# Changing a minibinder against a DUF1579 domain-containing protein

Target, a DUF1579 domain-containing protein from the Bacteroidota/Chlorobiota group: METQEIAHNHLDKFVGKWNTQGLVLPTNTSAGIEVKGSDTYEWLPGGYFLLHKVDVSIGDDKVQTFEVIGLDKDANHYTMQHYDNKGNSGSMTATLADDLWIFKGESLLFKGRFSEEDTVFSGVWEQLNKEKVWTPYMNIKLSRDLS

Starting binder: SRRKRERSEEEYEKEDREIIREAAEEVREALESGEMDAEEVYEELKQLLANLRSGKYRKTMELALSFAEDEEDEEELRRQLAIYFQVLLGLLAQ

This is the structural model for those sequences.
Amino acid sequence: METQEIAHNHLDKFVGKWNTQGLVLPTNTSAGIEVKGSDTYEWLPGGYFLLHKVDVSIGDDKVQTFEVIGLDKDANHYTMQHYDNKGNSGSMTATLADDLWIFKGESLLFKGRFSEEDTVFSGVWEQLNKEKVWTPYMNIKLSRDLS
Amino acid sequence: SRRKRERSEEEYEKEDREIIREAAEEVREALESGEMDAEEVYEELKQLLANLRSGKYRKTMELALSFAEDEEDEEELRRQLAIYFQVLLGLLAQ
């Protein structure tokens, strides 16, 4: 199989609409914050790039992110470029190894996987603290919207 | 005889903090032992935390526990228990 076809198959598992639940973990200075909303993934024309849209509320704060995902150097590496409703933009890399998806930026790291016959995608966001230790800060669970 | 008094949210929070402290100690002991049956600890944690009354604590813990619902992988359950310990400590520190 060609690299692009393998990459397409890996990314195709995301395609569709997902109901999103999450929890920003409580700390000594803040309460736990519920995350809820939706995530959608669809192929852009040509089938080389996957468009990911995030539409969630973190407590009362609306977060809307537009993200484009594409093949990088091989079928286990992807680029991710995002833009949000707060005026922020940036990039991350995605790595797939042994069914584990890792999304990594400079100070953010996500580790997650598909389960329940690919109807659930869930994982944990971690952030780099002052001591340069990766610390969990948010659980996320996407459940495929089958309505 | 005395009038029955309705409990306030503040009273529920105080009672719940004792439950949360107990849960945190049980998870800490399990994590430190190294001989953890993660599924058994998770189920015990669910039962203990089912007694929470405060909407503040109960809703947070129900949501946190839902992330491991139906999880069968021992390693993933252990990771979730460590996260639950962090959650419980965060709630106690408030």
């Amino acid at each position: 199989m060609e690299t692009q076809e393998i990459a397409h198959n890996h990314l195709d598992k995301f395609v569709g609409k997902w109901n999103t639940q999450g929890l920003v973990l409580p700390t000594n200075t803040s309460a736990g914050i519920e995350v809820k909303g939706s995530d959608t993934y669809e192929w852009l024309p040509g089938g080389y790039f996957l468009l990911h849209k995030v539409d969630v509320s973190i407590g009362d704060d609306k977060v809307q992110t537009f993200e484009v995902i594409g093949l990088d150097k091989d079928a286990n590496h992807y680029t991710m470029q995002h833009y949000d409703n707060k005026g922020n933009s940036g990039s991350m890399t995605a790595t797939l190894a042994d069914d584990l998806w890792i999304f990594k930026g400079e100070s953010l790291l996500f580790k997650g996987r598909f389960s329940e016959e690919d109807t659930v995608f869930s994982g944990v966001w971690e952030q780099l603290n002052k001591e340069k230790v990766w610390t969990p800060y948010m659980n996320i669970k996407l459940s495929r919207d089958l309505s | 005889s005395r009038r029955k008094r309705e409990r306030s949210e503040e009273e529920y929070e105080k009672e719940d903090r004792e439950i949360i402290r107990e849960a945190a100690e049980e998870v800490r002991e399990a994590l430190e032992s190294g001989e953890m049956d993660a599924e058994e600890v998770y189920e015990e944690l669910k039962q203990l935390l089912a007694n929470l009354r405060s909407g503040k604590y109960r809703k947070t813990m129900e949501l946190a526990l839902s992330f491991a619902e139906d999880e069968e992988d021992e390693e993933e359950l252990r990771r979730q228990l460590a996260i639950y310990f962090q959650v419980l400590l965060g709630l106690l520190a408030q």

All structures and binding outcomes here are computed predictions, and none has been checked by experiment.

1. E44->W/S66->E/I83->Y is made on the starting binder, which serves as the template (the best design so far). Binder E44 in helix 2 has no steady target contact, S66 in helix 3 hydrogen bonds through its backbone to target K141, and I83 in helix 4 rests on target L25, V124 and P136. The variant scores below the template and is dropped. The binder shifts on the target: Y83 keeps only P136, and neither W44 nor E66 holds a contact. Binder F67 also leaves target L23, and binder Q86 loses its hydrogen bond to the target P136 backbone. Tyrosine may fit this hydrophobic patch less well than isoleucine, though the other changes could share the blame.

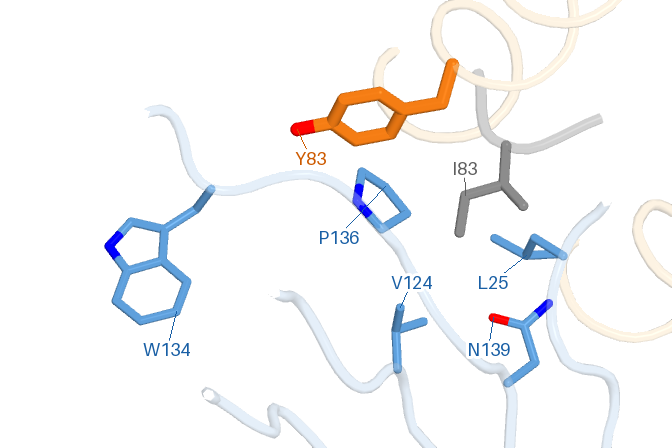
I83->Y beside target L25, V124 and P136, with the old side chain gray, the new one orange and target residues blue. Only one of the repeated predictions is pictured each time, with dashes for its possible hydrogen bonds; the text follows the consensus of the predictions, so the two can differ.

2. The next trial is F67->L/E76->Q. Binder F67 in helix 3 lies across the target strand residues Q21, G22, L23, N139, I140 and K141, while E76 in helix 4 has no lasting contact. The pair is predicted to bind better and becomes the template. L67 keeps all of those partners except I140, and Q76 grazes target R113 and S122. Binder D70 gains a salt bridge to target K141, and binder Q80 a hydrogen bond to target N139. The smaller leucine may let nearby polar groups settle closer to the strands, but its effect cannot be separated from the loss of charge at 76.

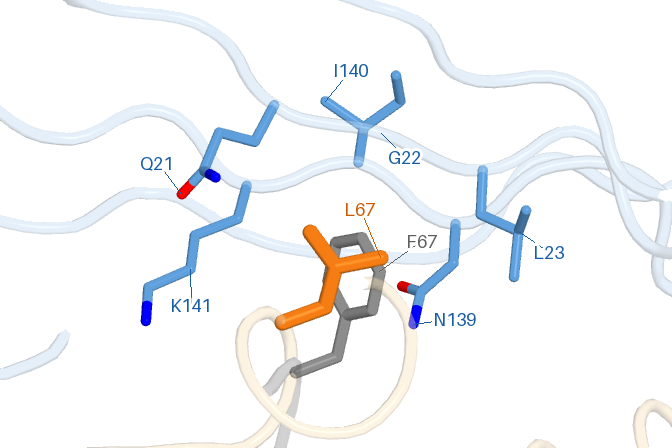
F67->L among target Q21, G22, L23, N139, I140 and K141.

3. L67->P/E72->D/R79->K alters the leucine on the target strands and two binder residues near like charges: loop residue E72 by target E116, and R79 of helix 4 by target R113. Predicted binding is much worse, so the template stays. No reliable bound arrangement emerges, which leaves no new contacts to inspect. Proline is the likeliest cause, since it lacks the backbone NH that a helix uses for hydrogen bonding, whereas the other two changes are conservative.

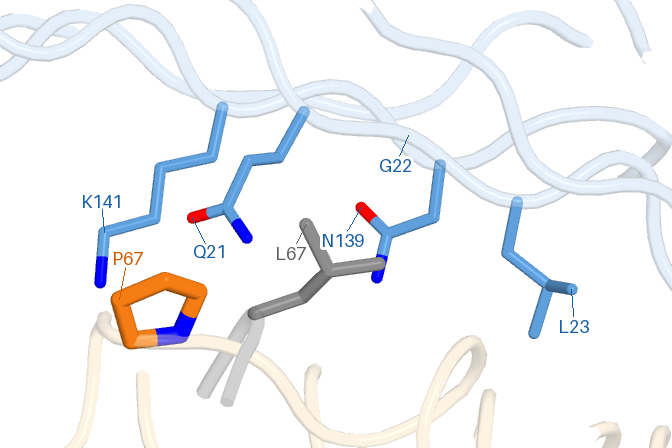
L67->P with target Q21, G22, L23, N139 and K141.

4. In L63->M/R79->H, the binder gives up a helix 3 leucine that touches target L23 and E34, along with the arginine near target R113. This scores far below the template and is discarded. The binder cannot be placed on the target with confidence. Flexible methionine may fill the space less snugly than branched leucine, or histidine may be a poor substitute at 79, and the trial does not distinguish the two.

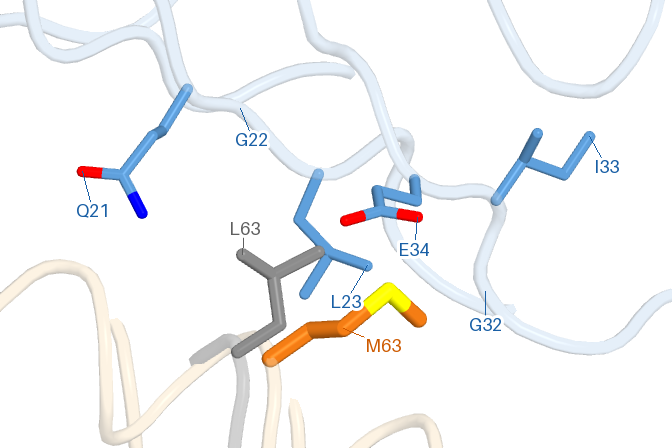
L63->M near target Q21, G22, L23 and E34.

5. A64->L/E71->Q/A93->Q spans three parts of the binder. A64 in helix 3 brushes target L23, loop residue E71 hydrogen bonds to target S122, and A93 in helix 4 sits against target N28. The result is a large drop in predicted binding, and none of the changes is kept. Without a dependable model of the complex, the reason is a guess: the alanines may occupy spots too tight for longer side chains, or the charge on E71 may matter.

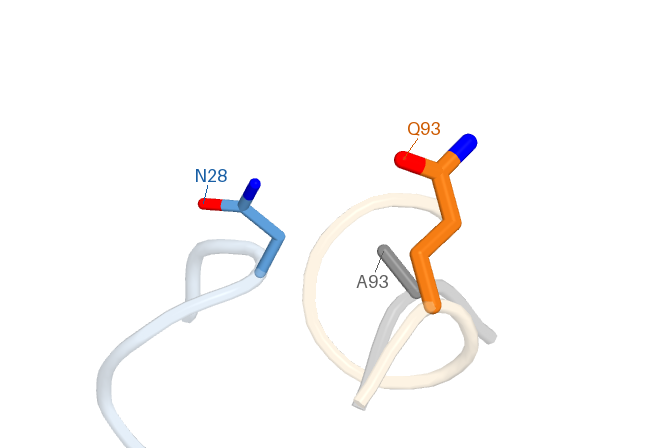
A93->Q next to target N28.

6. I83->K/G90->A/Q94->R covers helix 4 and the binder's tail. I83 contacts target L25, V124 and P136, G90 skims target P26, T27 and N28, and Q94 hydrogen bonds to the backbone of target T27 and S30. The variant falls far below the template and is set aside. Its position on the target is unresolved. Lysine at 83 is a reasonable suspect, because burying a charge against hydrophobic side chains strips away its water without supplying a partner.

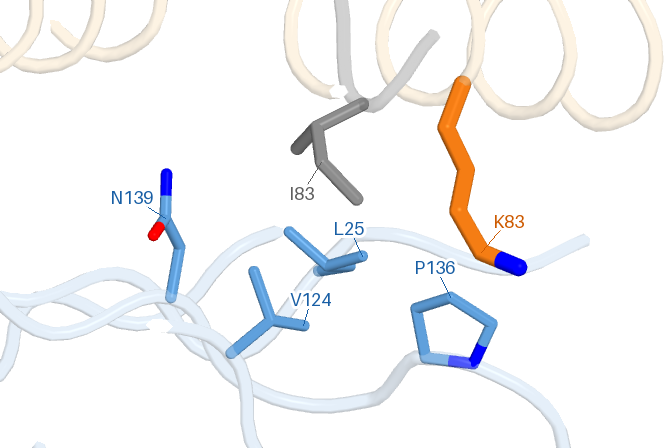
I83->K with target L25, V124, P136 and N139.

7. E71->D/I83->V/L91->H shortens two binder side chains and makes a third more polar. E71 bonds to target S122, I83 covers the target's L25, V124 and P136 patch, and L91 in helix 4 leans on target P26. This combination is predicted to bind much worse, leaving the template unchanged. No convincing complex is found. Aspartate and valine may fall short of their partners, and histidine may offer the proline ring a poorer surface than leucine does.

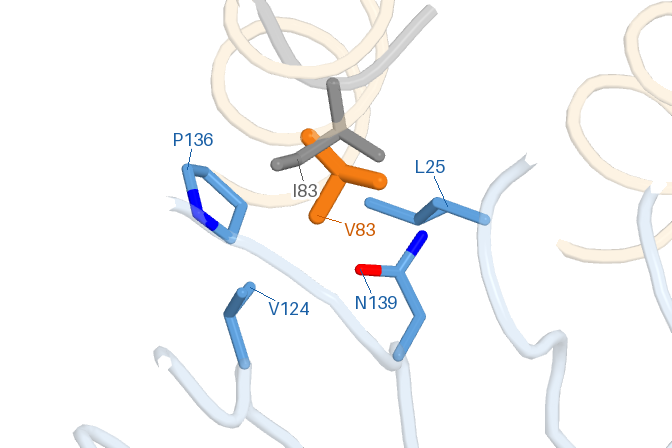
I83->V facing target L25, V124, P136 and N139.

8. L63->M/L67->F changes neighbouring turns of binder helix 3 and restores the starting residue at 67. In the template, L63 meets target L23 and E34, and L67 meets target Q21, G22, L23, N139 and K141. The pair scores far below the template and is not carried forward. M63 keeps E34 but loses L23, while F67 regains target I140. Binder V87 picks up target L25, but the links from binder D70 to target K141 and from binder Q80 to target N139 disappear. Both arrived with L67 in trial 2 and now vanish with Q76 still present, which suggests that leucine helps them form. A larger side chain can touch more of the target while costing its neighbours their contacts.

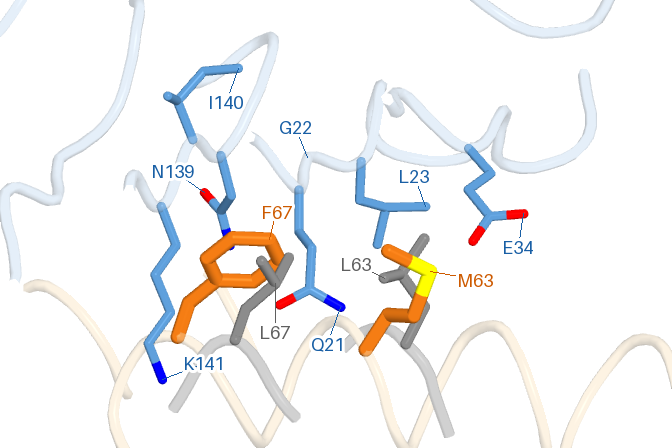
L63->M and L67->F against target Q21, G22, L23, E34, N139, I140 and K141.

9. L63->K/E69->Q replaces the binder leucine on target L23 and E34, and a loop glutamate whose backbone hydrogen bonds to target K141. Binding is predicted to be far worse, and the template stands. The prediction gives no trustworthy placement. Although lysine could in principle pair with target E34, a branched hydrophobic group against target L23 may be worth more. Removing a negative charge near target K141 could also contribute.

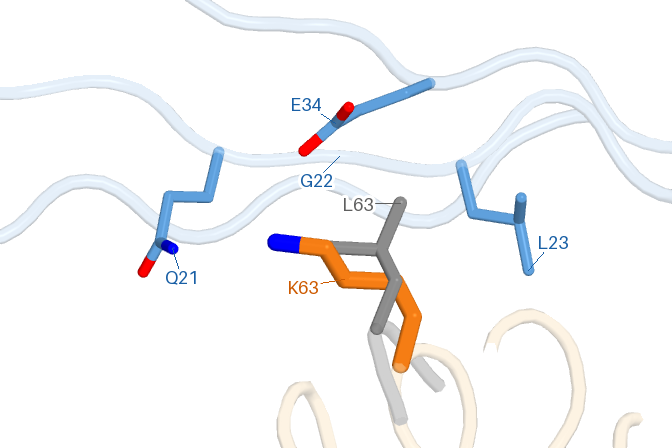
L63->K beside target Q21, G22, L23 and E34.

10. L67->V/D70->E preserves the chemical class of both binder residues. L67 lies on the target strands around G22 and N139, and loop residue D70 touches target E116 while forming a salt bridge with target K141. The variant lands far below the template and is dropped. Its bound geometry is too uncertain to read. Valine is shorter than leucine and less favorable in a helix, and the extra methylene of glutamate may misalign the salt bridge.

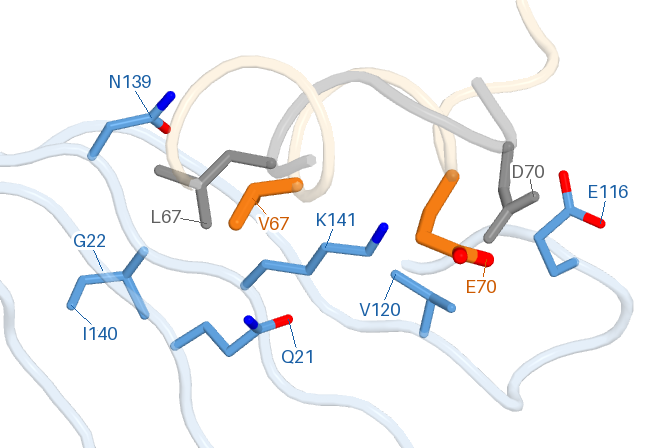
L67->V and D70->E with target Q21, G22, E116, N139 and K141.

11. With L63->I/E72->R/Q80->I, the binder contacts involved are L63 on target L23 and E34, E72 near the like charge of target E116, and the hydrogen bond from Q80 in helix 4 to target N139. The design is predicted to bind worse and is not kept. I63 retains both partners, R72 forms a salt bridge with E116, and binder V87 gains target L25. However, I80 makes no steady contact, and binder Q86 loses its bond to the target P136 backbone. The lost hydrogen bonds, or the different branching at 63, may outweigh the new charge pair.

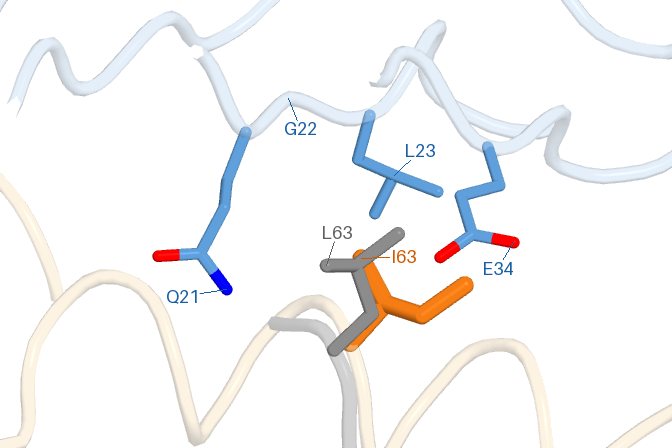
L63->I alongside target Q21, G22, L23 and E34.

12. L63->M/L67->F/Q86->P revisits the two helix 3 leucines that share target L23. It also replaces binder Q86 in helix 4, which touches target L25 and P136 and hydrogen bonds to the P136 backbone. It scores far below the template, which remains in place. The two helix 3 changes still give a defined complex in trial 8, but here none is reliable, so proline probably does further harm by distorting helix 4 and removing the glutamine's bond.

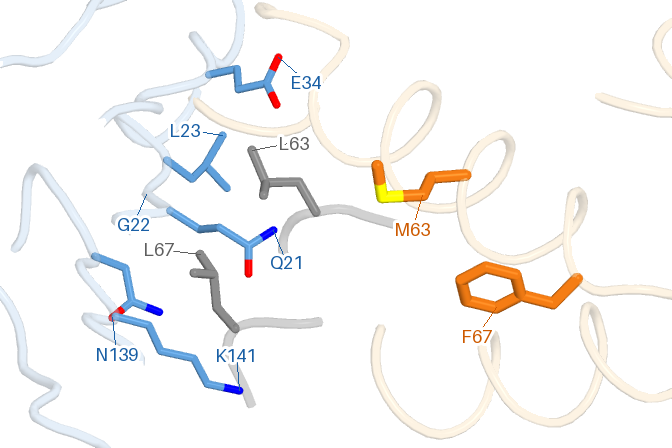
L63->M and L67->F near target L23, E34, N139 and K141.

13. M36->L/R53->K/G90->A combines two binder loop positions that have no steady target contact with the helix 4 glycine that lightly touches target P26, T27 and N28. This variant scores above the template and replaces it. A90 now sits against P26 and T27, while L36 and K53 stay off the interface. The gain comes despite losing a salt bridge from binder K59 to target E34 and the bond from binder Q80 to target N139. Alanine plausibly fills a small gap and steadies the helix, although the loop changes may also help. Its presence here suggests that the other changes account for the drop in trial 6.

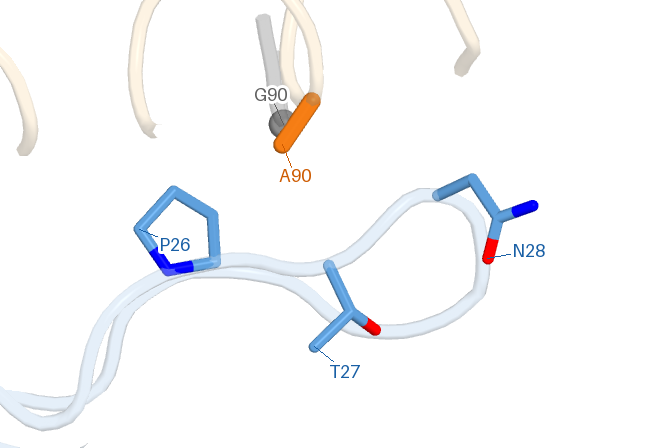
G90->A next to target P26, T27 and N28.

14. Next comes R21->E/S66->E/Q86->M. Binder R21 in helix 1 has no regular target partner, the S66 backbone bonds to target K141, and Q86 both touches target P136 and bonds to its backbone. Predicted binding falls sharply, so the changes are discarded. The binder finds no well-defined seat on the target. Methionine cannot reproduce the glutamine's hydrogen bond, and S66->E also appears in the lower-scoring trial 1, but neither change is tested alone.

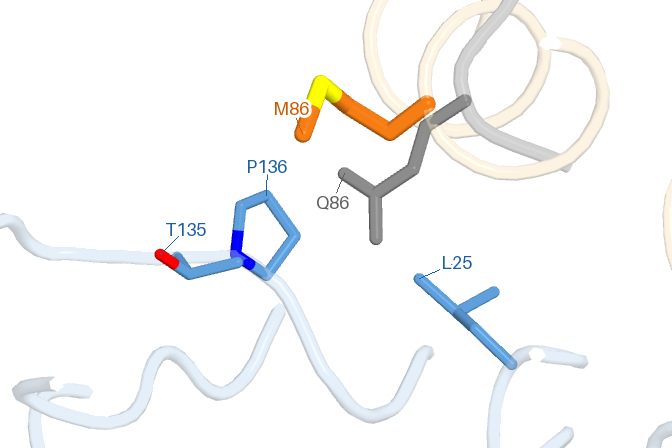
Q86->M with target L25, T135 and P136.

15. K14->E/E44->K/Y57->Q changes binder helices 1, 2 and 3 respectively, at positions with no steady target contact. The design is predicted to bind much better and becomes the template. None of the new residues engages the target either. Binder Q80 recovers its hydrogen bond to target N139, while binder Q86 loses its bond to target P136 and binder A90 loses target P26. These contacts do not explain so large a gain. An effect on the binder's own fold or charge distribution is possible.

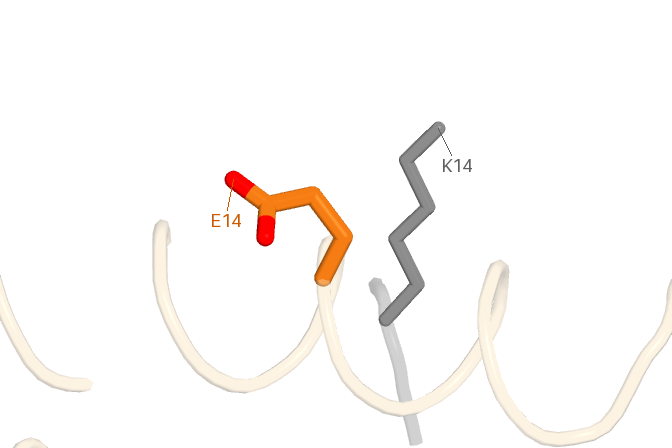
K14->E on the binder, with no target residue close enough to draw.

16. L67->I/E72->R/A90->I acts on binder L67, which contacts target Q21, G22, L23, N139 and K141, on E72 near target E116, and on A90 against target T27. The variant scores far below the template and is rejected. I67 keeps only N139 and K141, binder Q80 loses target N139, and binder I83 loses target L25. There are gains too: R72 pairs with E116, I90 reaches target P26 as well as T27, and binder K59 pairs with target E34. Isoleucine branches next to the backbone, as valine does, and probably cannot span the strands as leucine can. The added bulk at 90 might also displace helix 4.

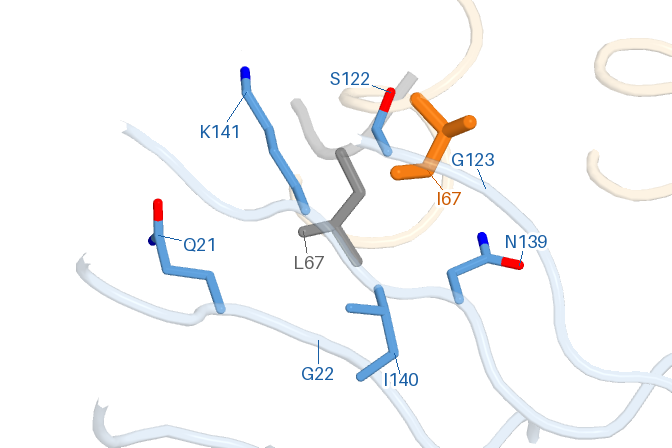
L67->I among target Q21, G22, N139 and K141.

The best design overall comes from trial 15 and is predicted to bind much better than the starting binder, with a confidently modelled interface. It carries K14->E/M36->L/E44->K/R53->K/Y57->Q/F67->L/E76->Q/G90->A.

Final binder: SRRKRERSEEEYEEEDREIIREAAEEVREALESGELDAEEVYEKLKQLLANLKSGKQRKTMELALSLAEDEEDEEQLRRQLAIYFQVLLALLAQ

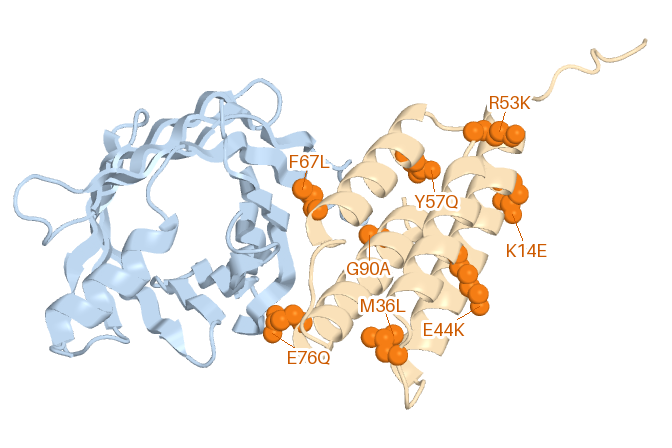
The whole final complex, with the target pale blue, the binder pale orange and side chains that differ from the start as orange spheres.

For this target, the predictions favor closely fitted aliphatic side chains on two binder helices. On helix 3, that means leucine at 63 against target L23 and E34, and leucine at 67 spanning target Q21 to L23, N139 and K141, with binder T60 nearby on target L23 and P26. On helix 4, it means isoleucine at 83 on target L25, V124 and P136, with binder V87, a small A90 and L91 along the target loop from L25 to T27.

The favored design surrounds this core with polar contacts. Binder D70, E71 and R79 form salt bridges with target K141, R113 and E126 respectively. Hydrogen bonds run from the binder S66 backbone to target K141, from binder Q80 to target N139, and from binder Q94 to the backbone of target T27 and S30. Positions away from the interface also deserve attention, since the largest predicted gain comes from them.

Because every trial combines changes, the list of things to avoid is an inference. The predictions disfavor designs with proline in the contact helices, phenylalanine, valine or isoleucine at binder position 67, glutamate at 66, or any of the tested replacements for L63 and I83, even conservative ones. A new salt bridge to target E116 does not rescue either design that has it, so the predictions favor preserving the hydrophobic fit and its neighbouring bonds before adding charge pairs.